# Computational note: sequence variants of a minibinder against a NUDIX hydrolase

The target is a NUDIX hydrolase from *Pedobacter cryotolerans*.

Target sequence: MEPFEIELLQVLYTVHPQENGSFKIYQGANLLGEIEPVINDDLSIQWVTADLMASDFVNRLGGLIEEKEM

Starting minibinder, the first parent sequence: QNSISNLEYIIIRMIGDKIIKKLIEQAGANKKRQRFYALLAIKKLKKYGGELFKELIEIFEDYLKGSEKFKDYEDFMKEVIEKYAEIKEKLLQ

Predicted complex (target, then binder):
Amino acid sequence: MEPFEIELLQVLYTVHPQENGSFKIYQGANLLGEIEPVINDDLSIQWVTADLMASDFVNRLGGLIEEKEM
Amino acid sequence: QNSISNLEYIIIRMIGDKIIKKLIEQAGANKKRQRFYALLAIKKLKKYGGELFKELIEIFEDYLKGSEKFKDYEDFMKEVIEKYAEIKEKLLQ
């Protein structure tokens, strides 16, 4: 999968899809962390991370990934 | 029954064709990625065509809920492609 850009509050992030289904988030050359969509039983998406990233930030990035990829 | 304009037909095809292409591209991906894009497909189809794509959405929902009627992703995609072809054919009539 090719990297793509998303924009949040006028800041550009580069998203690198991983083979395991997660997404690495970069700002320039700086890796901010890796986020992953989890599909709940009711077919809702919960965006999660094991990295030090604010949950609101992860949710916003996840929403932009959903819009960009479809 | 098929009284949509040529422009409406083209727009519906652009949405559906793009979704199918994206799902085909996931054939080599792992199950987690395949499920993610199938869910995004449901969201887009509901947004743009709800009732028109109802039967297609049901196929995606069955797949995501772990229905035993699909052996693997290839089996799921065969049914999706066949149903989408039926929908396109109905739009031309």

The complexes described here were modelled by computer, and each variant's effect was judged from its model; nothing was measured.

## 1. Isoleucine 4 to leucine and alanine 29 to lysine

The first variant combined isoleucine 4 to leucine, in the binder's helix 1, with alanine 29 to lysine, in the loop leading to helix 2. The modelled interaction got stronger, and the variant became the new parent sequence. Neither position had a steady contact with the target before or after the change. Elsewhere, the binder's Arg33 began to pack on the target's Met1, while Asn30 lost a side-chain hydrogen bond to the backbone of Asn20 and Lys32 lost its packing on Glu36. Added positive charge near an acidic target may have helped, but the contacts do not settle this, and the two mutations were not separated.

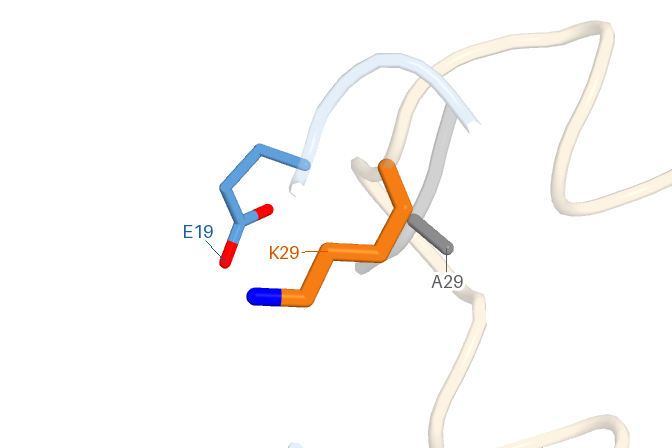
Alanine 29 to lysine, with the target's Glu19 drawn; the old side chain is gray, the new one orange and the target blue. Throughout, dashed lines are the polar contacts of just the one model drawn; the discussion ignores those that don't recur across predictions.

## 2. Leucine 40 to phenylalanine and lysine 43 to arginine

Two neighbouring positions in helix 2 were changed together: leucine 40 to phenylalanine and lysine 43 to arginine. The modelled interaction became far weaker, so the parent sequence was kept. In the parent, Leu40 packed on the target's Glu66 and Glu69, and Lys43 formed a salt bridge with Glu66 and packed on Met70. The variant could not be placed reliably against the target, leaving no new contacts to compare. Arginine keeps lysine's positive charge, so the bulkier ring at position 40 is the likelier problem, though this pair cannot prove it.

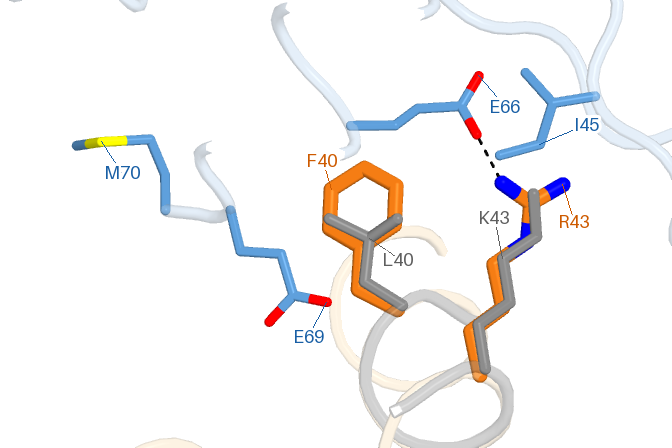
Leucine 40 to phenylalanine and lysine 43 to arginine, with the target's Ile45, Glu66, Glu69 and Met70 drawn.

## 3. Lysine 32 to arginine and arginine 35 to threonine

This variant carried lysine 32 to arginine and arginine 35 to threonine, both in helix 2. It weakened the modelled interaction, and the parent sequence stayed in place. The local contacts would not have suggested this. Lys32 had a salt bridge with the target's Glu36; Arg32 kept it and also packed on the same residue. Arg35 had only brushed Ile39, whereas Thr35 packed on it. The one recorded loss was at a distance, where the binder's Lys43 no longer packed on Met70. That may have contributed, but the contacts do not fully account for the result.

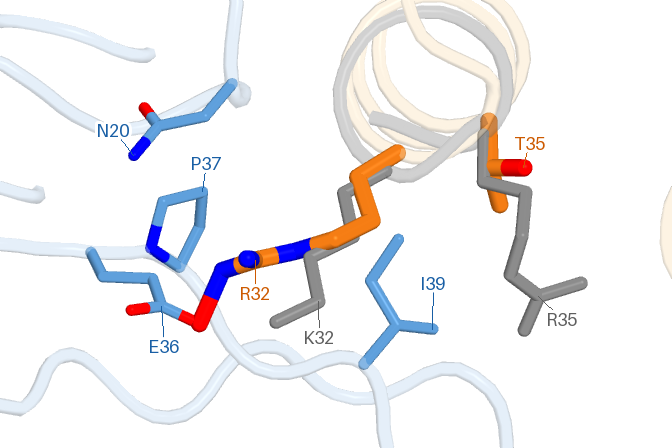
Lysine 32 to arginine and arginine 35 to threonine, with the target's Asn20, Glu36, Pro37 and Ile39 drawn.

## 4. Asparagine 30 to aspartate and leucine 40 to phenylalanine

Asparagine 30 to aspartate, in the loop before helix 2, was paired with leucine 40 to phenylalanine. Again the modelled interaction was far weaker than the parent's, and the variant was not carried forward. Asn30 had packed on the target's Asn20, and Leu40 on Glu66 and Glu69. With both mutations present, the model gave no dependable placement of the binder, so the replacement contacts are unknown. The negative charge of aspartate may suit this acidic target poorly, but phenylalanine 40 was present too, and the two effects cannot be divided.

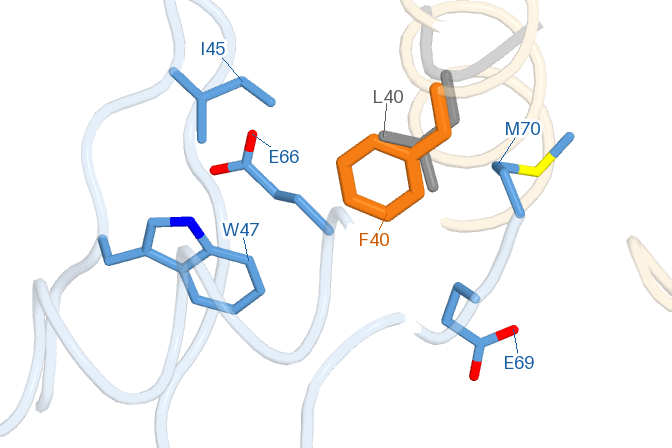
Leucine 40 to phenylalanine, with the target's Ile45, Trp47, Glu66, Glu69 and Met70 drawn.

## 5. Leucine 52 to glutamate

A single mutation, leucine 52 to glutamate, was made in helix 3. The modelled interaction got stronger, and this variant became the parent sequence. Neither the original leucine nor the new glutamate had a steady contact with the target, and no other contact changed. The benefit can therefore be credited to the mutation, since it was made alone, but the interface contacts do not explain it.

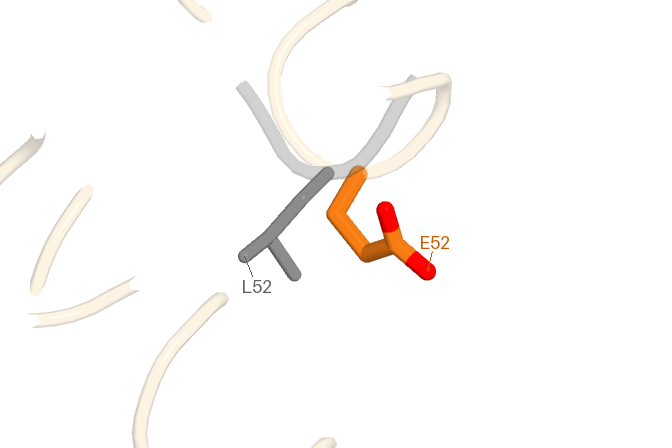
Leucine 52 to glutamate, with no target residue close enough to be drawn.

## 6. Leucine 40 to arginine and lysine 43 to tyrosine

Here leucine 40 to arginine was combined with lysine 43 to tyrosine, both in helix 2. Compared with the parent sequence, the modelled interaction was far weaker, and the parent was retained. Arg40 looked busy: it packed on the target's Glu66 and Met70, formed a salt bridge with Glu66 and made a side-chain hydrogen bond to that residue's backbone. Leu40's packing on Glu69 was lost, however, as was Lys43's salt bridge with Glu66, and Tyr43 made no steady contact. The binder's Lys22 gained packing on Met70. In effect the salt bridge to Glu66 moved from one position to the other, which may explain why the new charge brought no net benefit.

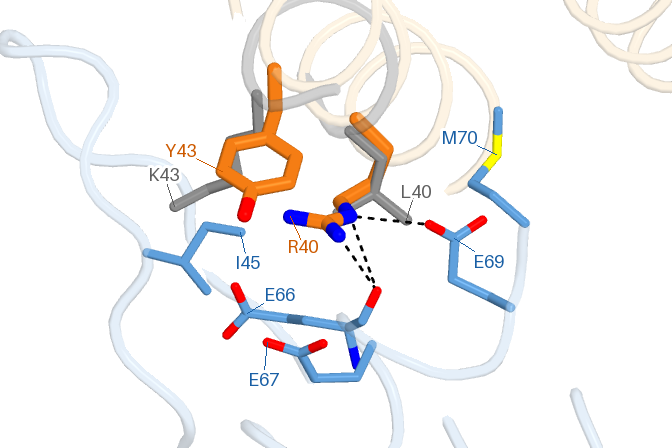
Leucine 40 to arginine and lysine 43 to tyrosine, with the target's Ile45, Glu66, Glu67, Glu69 and Met70 drawn.

## 7. Lysine 32 to isoleucine and leucine 39 to tryptophan

The mutations were lysine 32 to isoleucine and leucine 39 to tryptophan, in helix 2. The modelled interaction stayed about the same, and the parent sequence was not replaced. Ile32 gave up the salt bridge with the target's Glu36 but packed on Gly21, Glu36 and Pro37. Trp39 still packed on Ile39 and Ile45, added Glu66, and exchanged packing on Leu43 for a side-chain hydrogen bond to its backbone. Nearby, Arg35 packed on Ile39 and bonded to its backbone, and Phe36 reached Ile65. The added nonpolar contacts probably offset the lost charge pair.

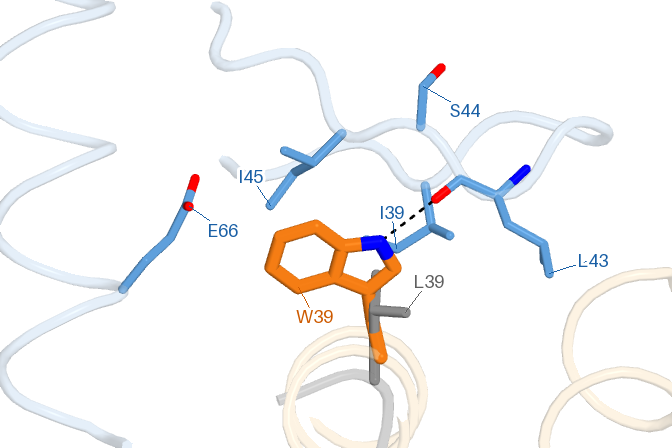
Leucine 39 to tryptophan, with the target's Ile39, Leu43, Ser44, Ile45 and Glu66 drawn.

## 8. Phenylalanine 36 to arginine and glutamate 61 to proline

Phenylalanine 36 to arginine, in helix 2, was tested with glutamate 61 to proline, in helix 3. The modelled interaction became far weaker, and the parent sequence remained. Phe36 had packed on the target's Phe23, Pro37, Ile45, Trp47 and Glu66, whereas Glu61 had made only marginal contact with Leu43. No trustworthy position for the variant emerged. A charged side chain suits such a largely nonpolar surface poorly, but proline can also disrupt a helix, so either mutation could have been responsible.

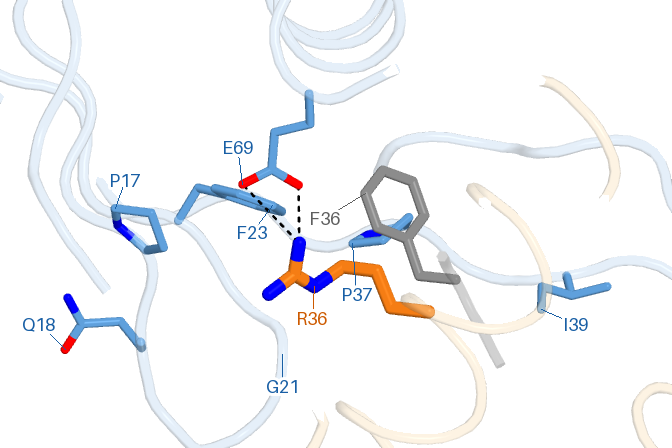
Phenylalanine 36 to arginine, with the target's Pro17, Gln18, Gly21, Phe23, Pro37, Ile39 and Glu69 drawn.

## 9. Glutamine 26 to lysine and lysine 44 to histidine

This variant paired glutamine 26 to lysine, in helix 1, with lysine 44 to histidine, in helix 2. The modelled interaction got stronger, making this the new parent sequence. Gln26 had no steady contact with the target, while Lys26 formed a salt bridge with Glu69. His44 packed on Met70, just as Lys44 had. The binder's Lys22 also gained a side-chain hydrogen bond to the backbone of Met70, and Asn30 gained packing on Glu19. The new charge pair at Glu69 is a plausible source of the gain, though the histidine was not tested separately.

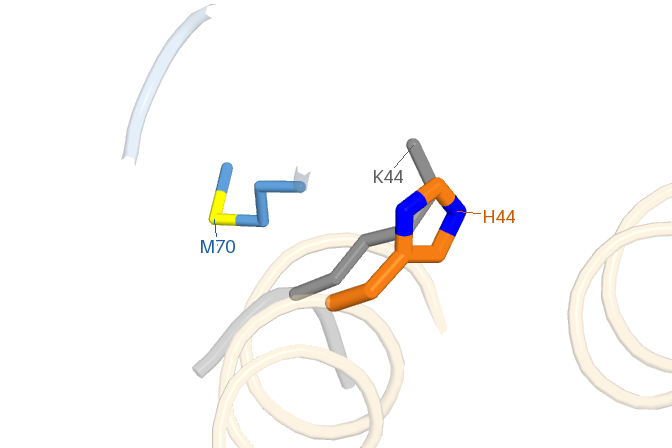
Lysine 44 to histidine, with the target's Met70 drawn.

## 10. Glutamate 55 to aspartate

In helix 3, glutamate 55 to aspartate was the only mutation. It left the modelled interaction essentially unchanged, and the parent sequence was kept. Neither side chain had a steady contact with the target, and both carry a negative charge, so a neutral result is unsurprising.

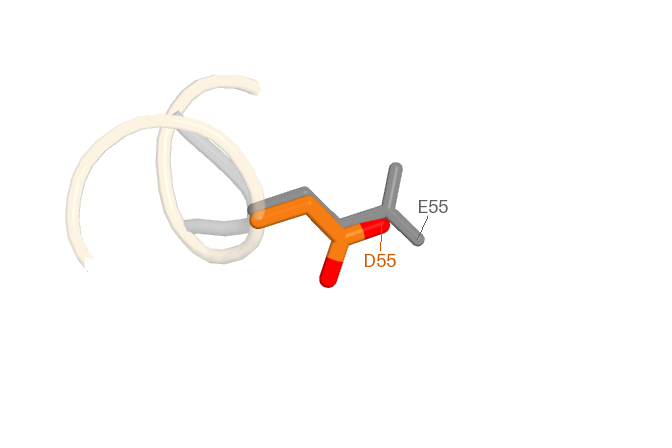
Glutamate 55 to aspartate, with no target residue close enough to be drawn.

## 11. Tyrosine 37 to alanine

Tyrosine 37 to alanine, in helix 2, was made alone. The modelled interaction got weaker, so the parent sequence stayed. Tyr37 had both packed on the target's Glu69 and hydrogen-bonded to it; Ala37 had no steady contact. Arg33 also lost its side-chain hydrogen bond to the backbone of Gln18. Alanine has neither the polar group nor the size to replace tyrosine's contacts, which probably accounts for much of the loss.

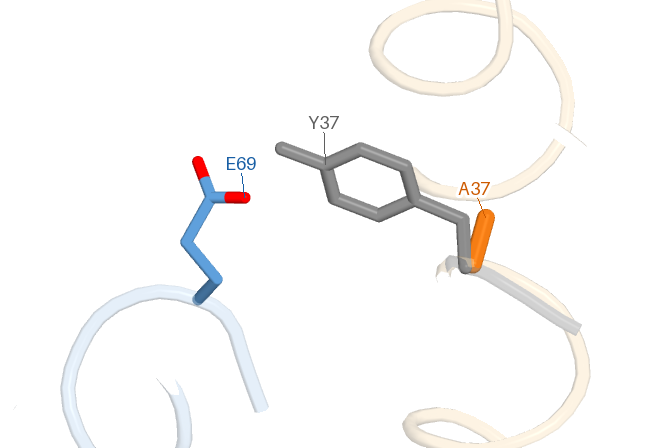
Tyrosine 37 to alanine, with the target's Glu69 drawn.

## 12. Phenylalanine 36 to valine and lysine 47 to isoleucine

Two helix 2 mutations were combined, phenylalanine 36 to valine and lysine 47 to isoleucine. The result was a far weaker modelled interaction, and the parent sequence was retained. Val36 still packed on the target's Phe23 and Pro37 and added Gly21, but it lost Ile45, Trp47 and Glu66. Position 47 had hardly touched Met70 and afterwards had no steady contact. Lys18 and Lys22 gained contacts with Met70, while Asn30, Leu39 and Leu40 each lost packing. Valine is nonpolar but much smaller than phenylalanine, so it probably filled this surface incompletely.

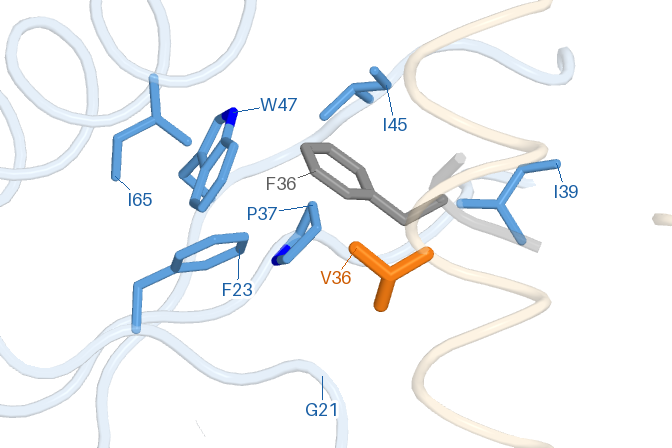
Phenylalanine 36 to valine, with the target's Gly21, Phe23, Pro37, Ile39, Ile45, Trp47 and Ile65 drawn.

## 13. Histidine 44 to phenylalanine and lysine 46 to glutamate

Histidine 44 to phenylalanine and lysine 46 to glutamate were introduced together in helix 2. There was no meaningful change in the modelled interaction, and the parent sequence was kept. Phe44 packed on the target's Met70 as His44 had, and position 46 had no steady contact in either form. Both aromatic rings evidently could cover the methionine.

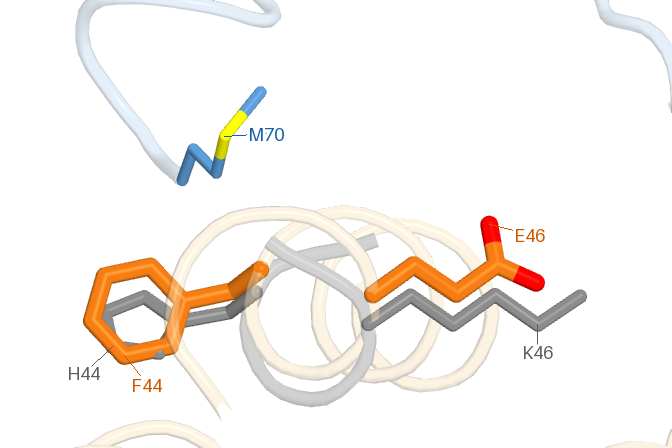
Histidine 44 to phenylalanine and lysine 46 to glutamate, with the target's Met70 drawn.

## 14. Leucine 39 to methionine and glutamate 61 to methionine

The next variant placed methionine at two positions, replacing leucine 39 in helix 2 and glutamate 61 in helix 3. The modelled interaction was about as strong as the parent's, and the parent was not replaced. Met39 packed on the same target residues as Leu39: Ile39, Leu43 and Ile45. Met61 packed on Leu43, which Glu61 had scarcely touched. Similar nonpolar character may explain the tolerance at position 39; the extra contact from position 61 brought no visible gain.

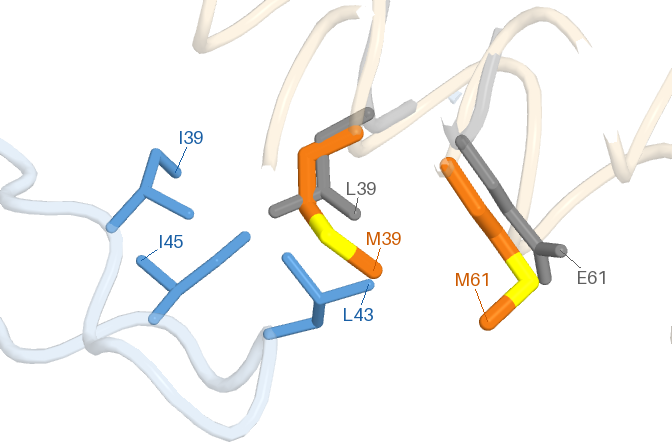
Leucine 39 to methionine and glutamate 61 to methionine, with the target's Ile39, Leu43 and Ile45 drawn.

## 15. Leucine 39 to alanine and aspartate 62 to glutamate

Leucine 39 to alanine, in helix 2, accompanied aspartate 62 to glutamate, in helix 3. Once more the modelled interaction was about the same, and the parent sequence stayed in place. Ala39 kept packing on the target's Ile39 and Ile45 but lost Leu43. Phe36 no longer packed on Glu66, and position 62 had no steady contact before or after. The small nonpolar side chain apparently preserved enough of the contact at position 39.

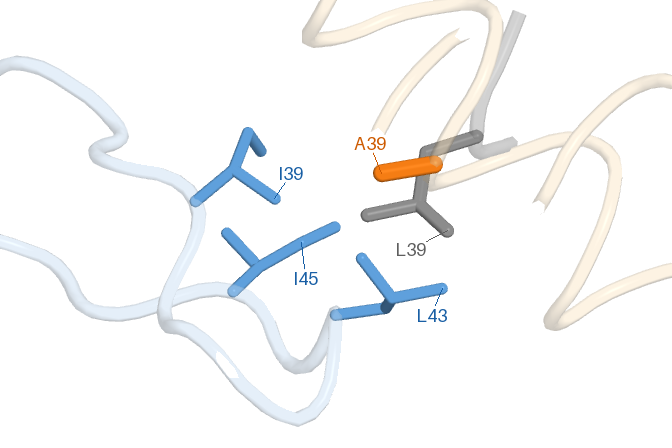
Leucine 39 to alanine, with the target's Ile39, Leu43 and Ile45 drawn.

## 16. Lysine 26 to tryptophan and asparagine 30 to phenylalanine

Lysine 26 to tryptophan, in helix 1, was joined by asparagine 30 to phenylalanine, in the following loop. The modelled interaction got far weaker, and the parent sequence was kept. Trp26 packed on the target's Met1 but lost the salt bridge with Glu69. Phe30 still packed on Glu19 but no longer on Asn20. Lys18 gained a side-chain hydrogen bond to the backbone of Met70, while Lys22 lost one there; packing by Leu40 on Glu69 and Lys43 on Met70 also disappeared. Replacing a charged and a polar side chain with large aromatic ones probably suited this polar, acidic area poorly, but the two effects remain unseparated.

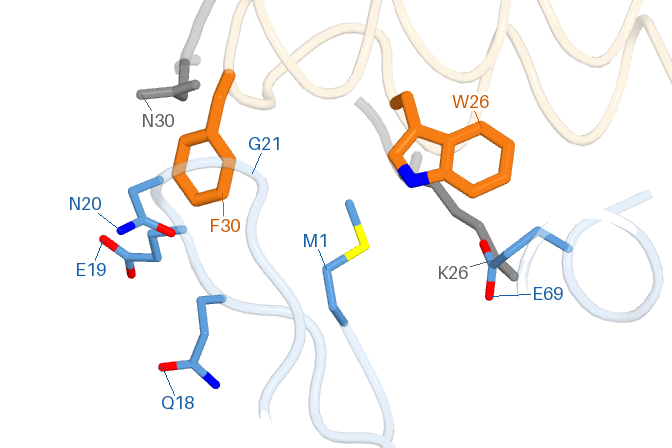
Lysine 26 to tryptophan and asparagine 30 to phenylalanine, with the target's Met1, Gln18, Glu19, Asn20, Gly21 and Glu69 drawn.

## 17. Arginine 33 to leucine and tyrosine 37 to methionine

Arginine 33 to leucine and tyrosine 37 to methionine were both made in helix 2. They left the modelled interaction far weaker, and the parent sequence was not replaced. Leu33 kept packing on the target's Met1 but lost Gly21 and the side-chain hydrogen bond to the backbone of Gln18. Met37 only grazed Glu69, where Tyr37 had packed and hydrogen-bonded. Lys26 gained packing on Met1, while Lys43 lost its packing on Met70. Neither new side chain can form the lost side-chain hydrogen bonds, a likely part of the decline.

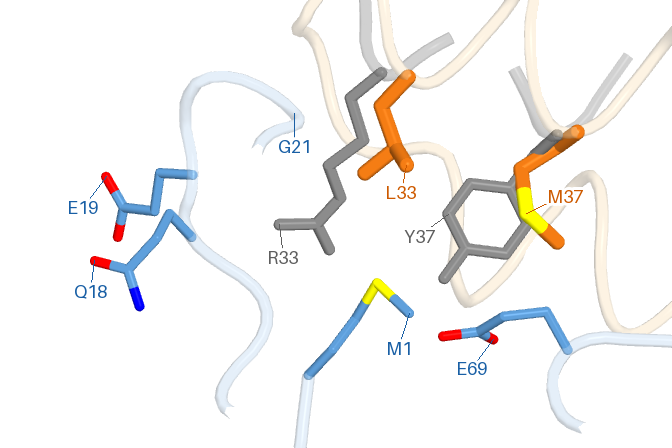
Arginine 33 to leucine and tyrosine 37 to methionine, with the target's Met1, Gln18, Glu19, Gly21 and Glu69 drawn.

## Final sequence

The best design overall was the parent established in section 9. It carried leucine 4, lysine 26, lysine 29, histidine 44 and glutamate 52, and its modelled interaction was far stronger than that of the starting minibinder.

Final minibinder: QNSLSNLEYIIIRMIGDKIIKKLIEKAGKNKKRQRFYALLAIKHLKKYGGEEFKELIEIFEDYLKGSEKFKDYEDFMKEVIEKYAEIKEKLLQ

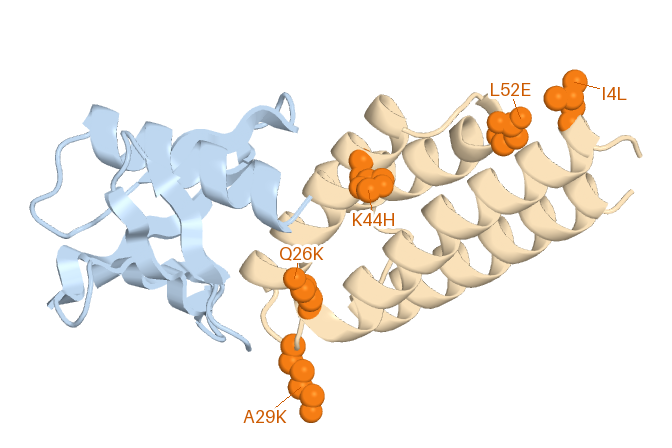
The whole final complex, with the target pale blue, the binder pale orange and the side chains that differ from the start shown as orange spheres.

## What this target wants from a binder

The predictions favor a helix 2 that presents a large aromatic side chain at position 36 to the target's Phe23, Pro37, Ile45 and Trp47. Arginine and valine there both accompanied large losses, although each came with a second mutation. Position 39, beside Ile39, Leu43 and Ile45, appears more forgiving: leucine, methionine, alanine and tryptophan gave similar results in their respective combinations. At position 40, leucine is the safest choice, since every variant with phenylalanine or arginine there was far weaker, always alongside another mutation.

The acidic end of the target, around Glu66 and Glu69, appears to favor positive or hydrogen-bonding partners. Tyrosine 37 has the clearest support, because alanine alone weakened the modelled interaction. Lysine 26 is favored for its salt bridge with Glu69, and arginine 33 for its hydrogen bond to the backbone of Gln18, though neither was isolated. Lysine 32 can pair with Glu36, but isoleucine was tolerated in combination. Position 44 needs a side chain that covers Met70; histidine and phenylalanine both did so.

What to avoid, on these predictions, is shrinking or charging position 36, enlarging position 40, or removing the polar group at position 37. Asparagine 30 is best left alone until its mutations are tested singly. Finally, the gain from glutamate 52 shows that a position without target contacts can still matter in the models, for reasons the interface does not reveal.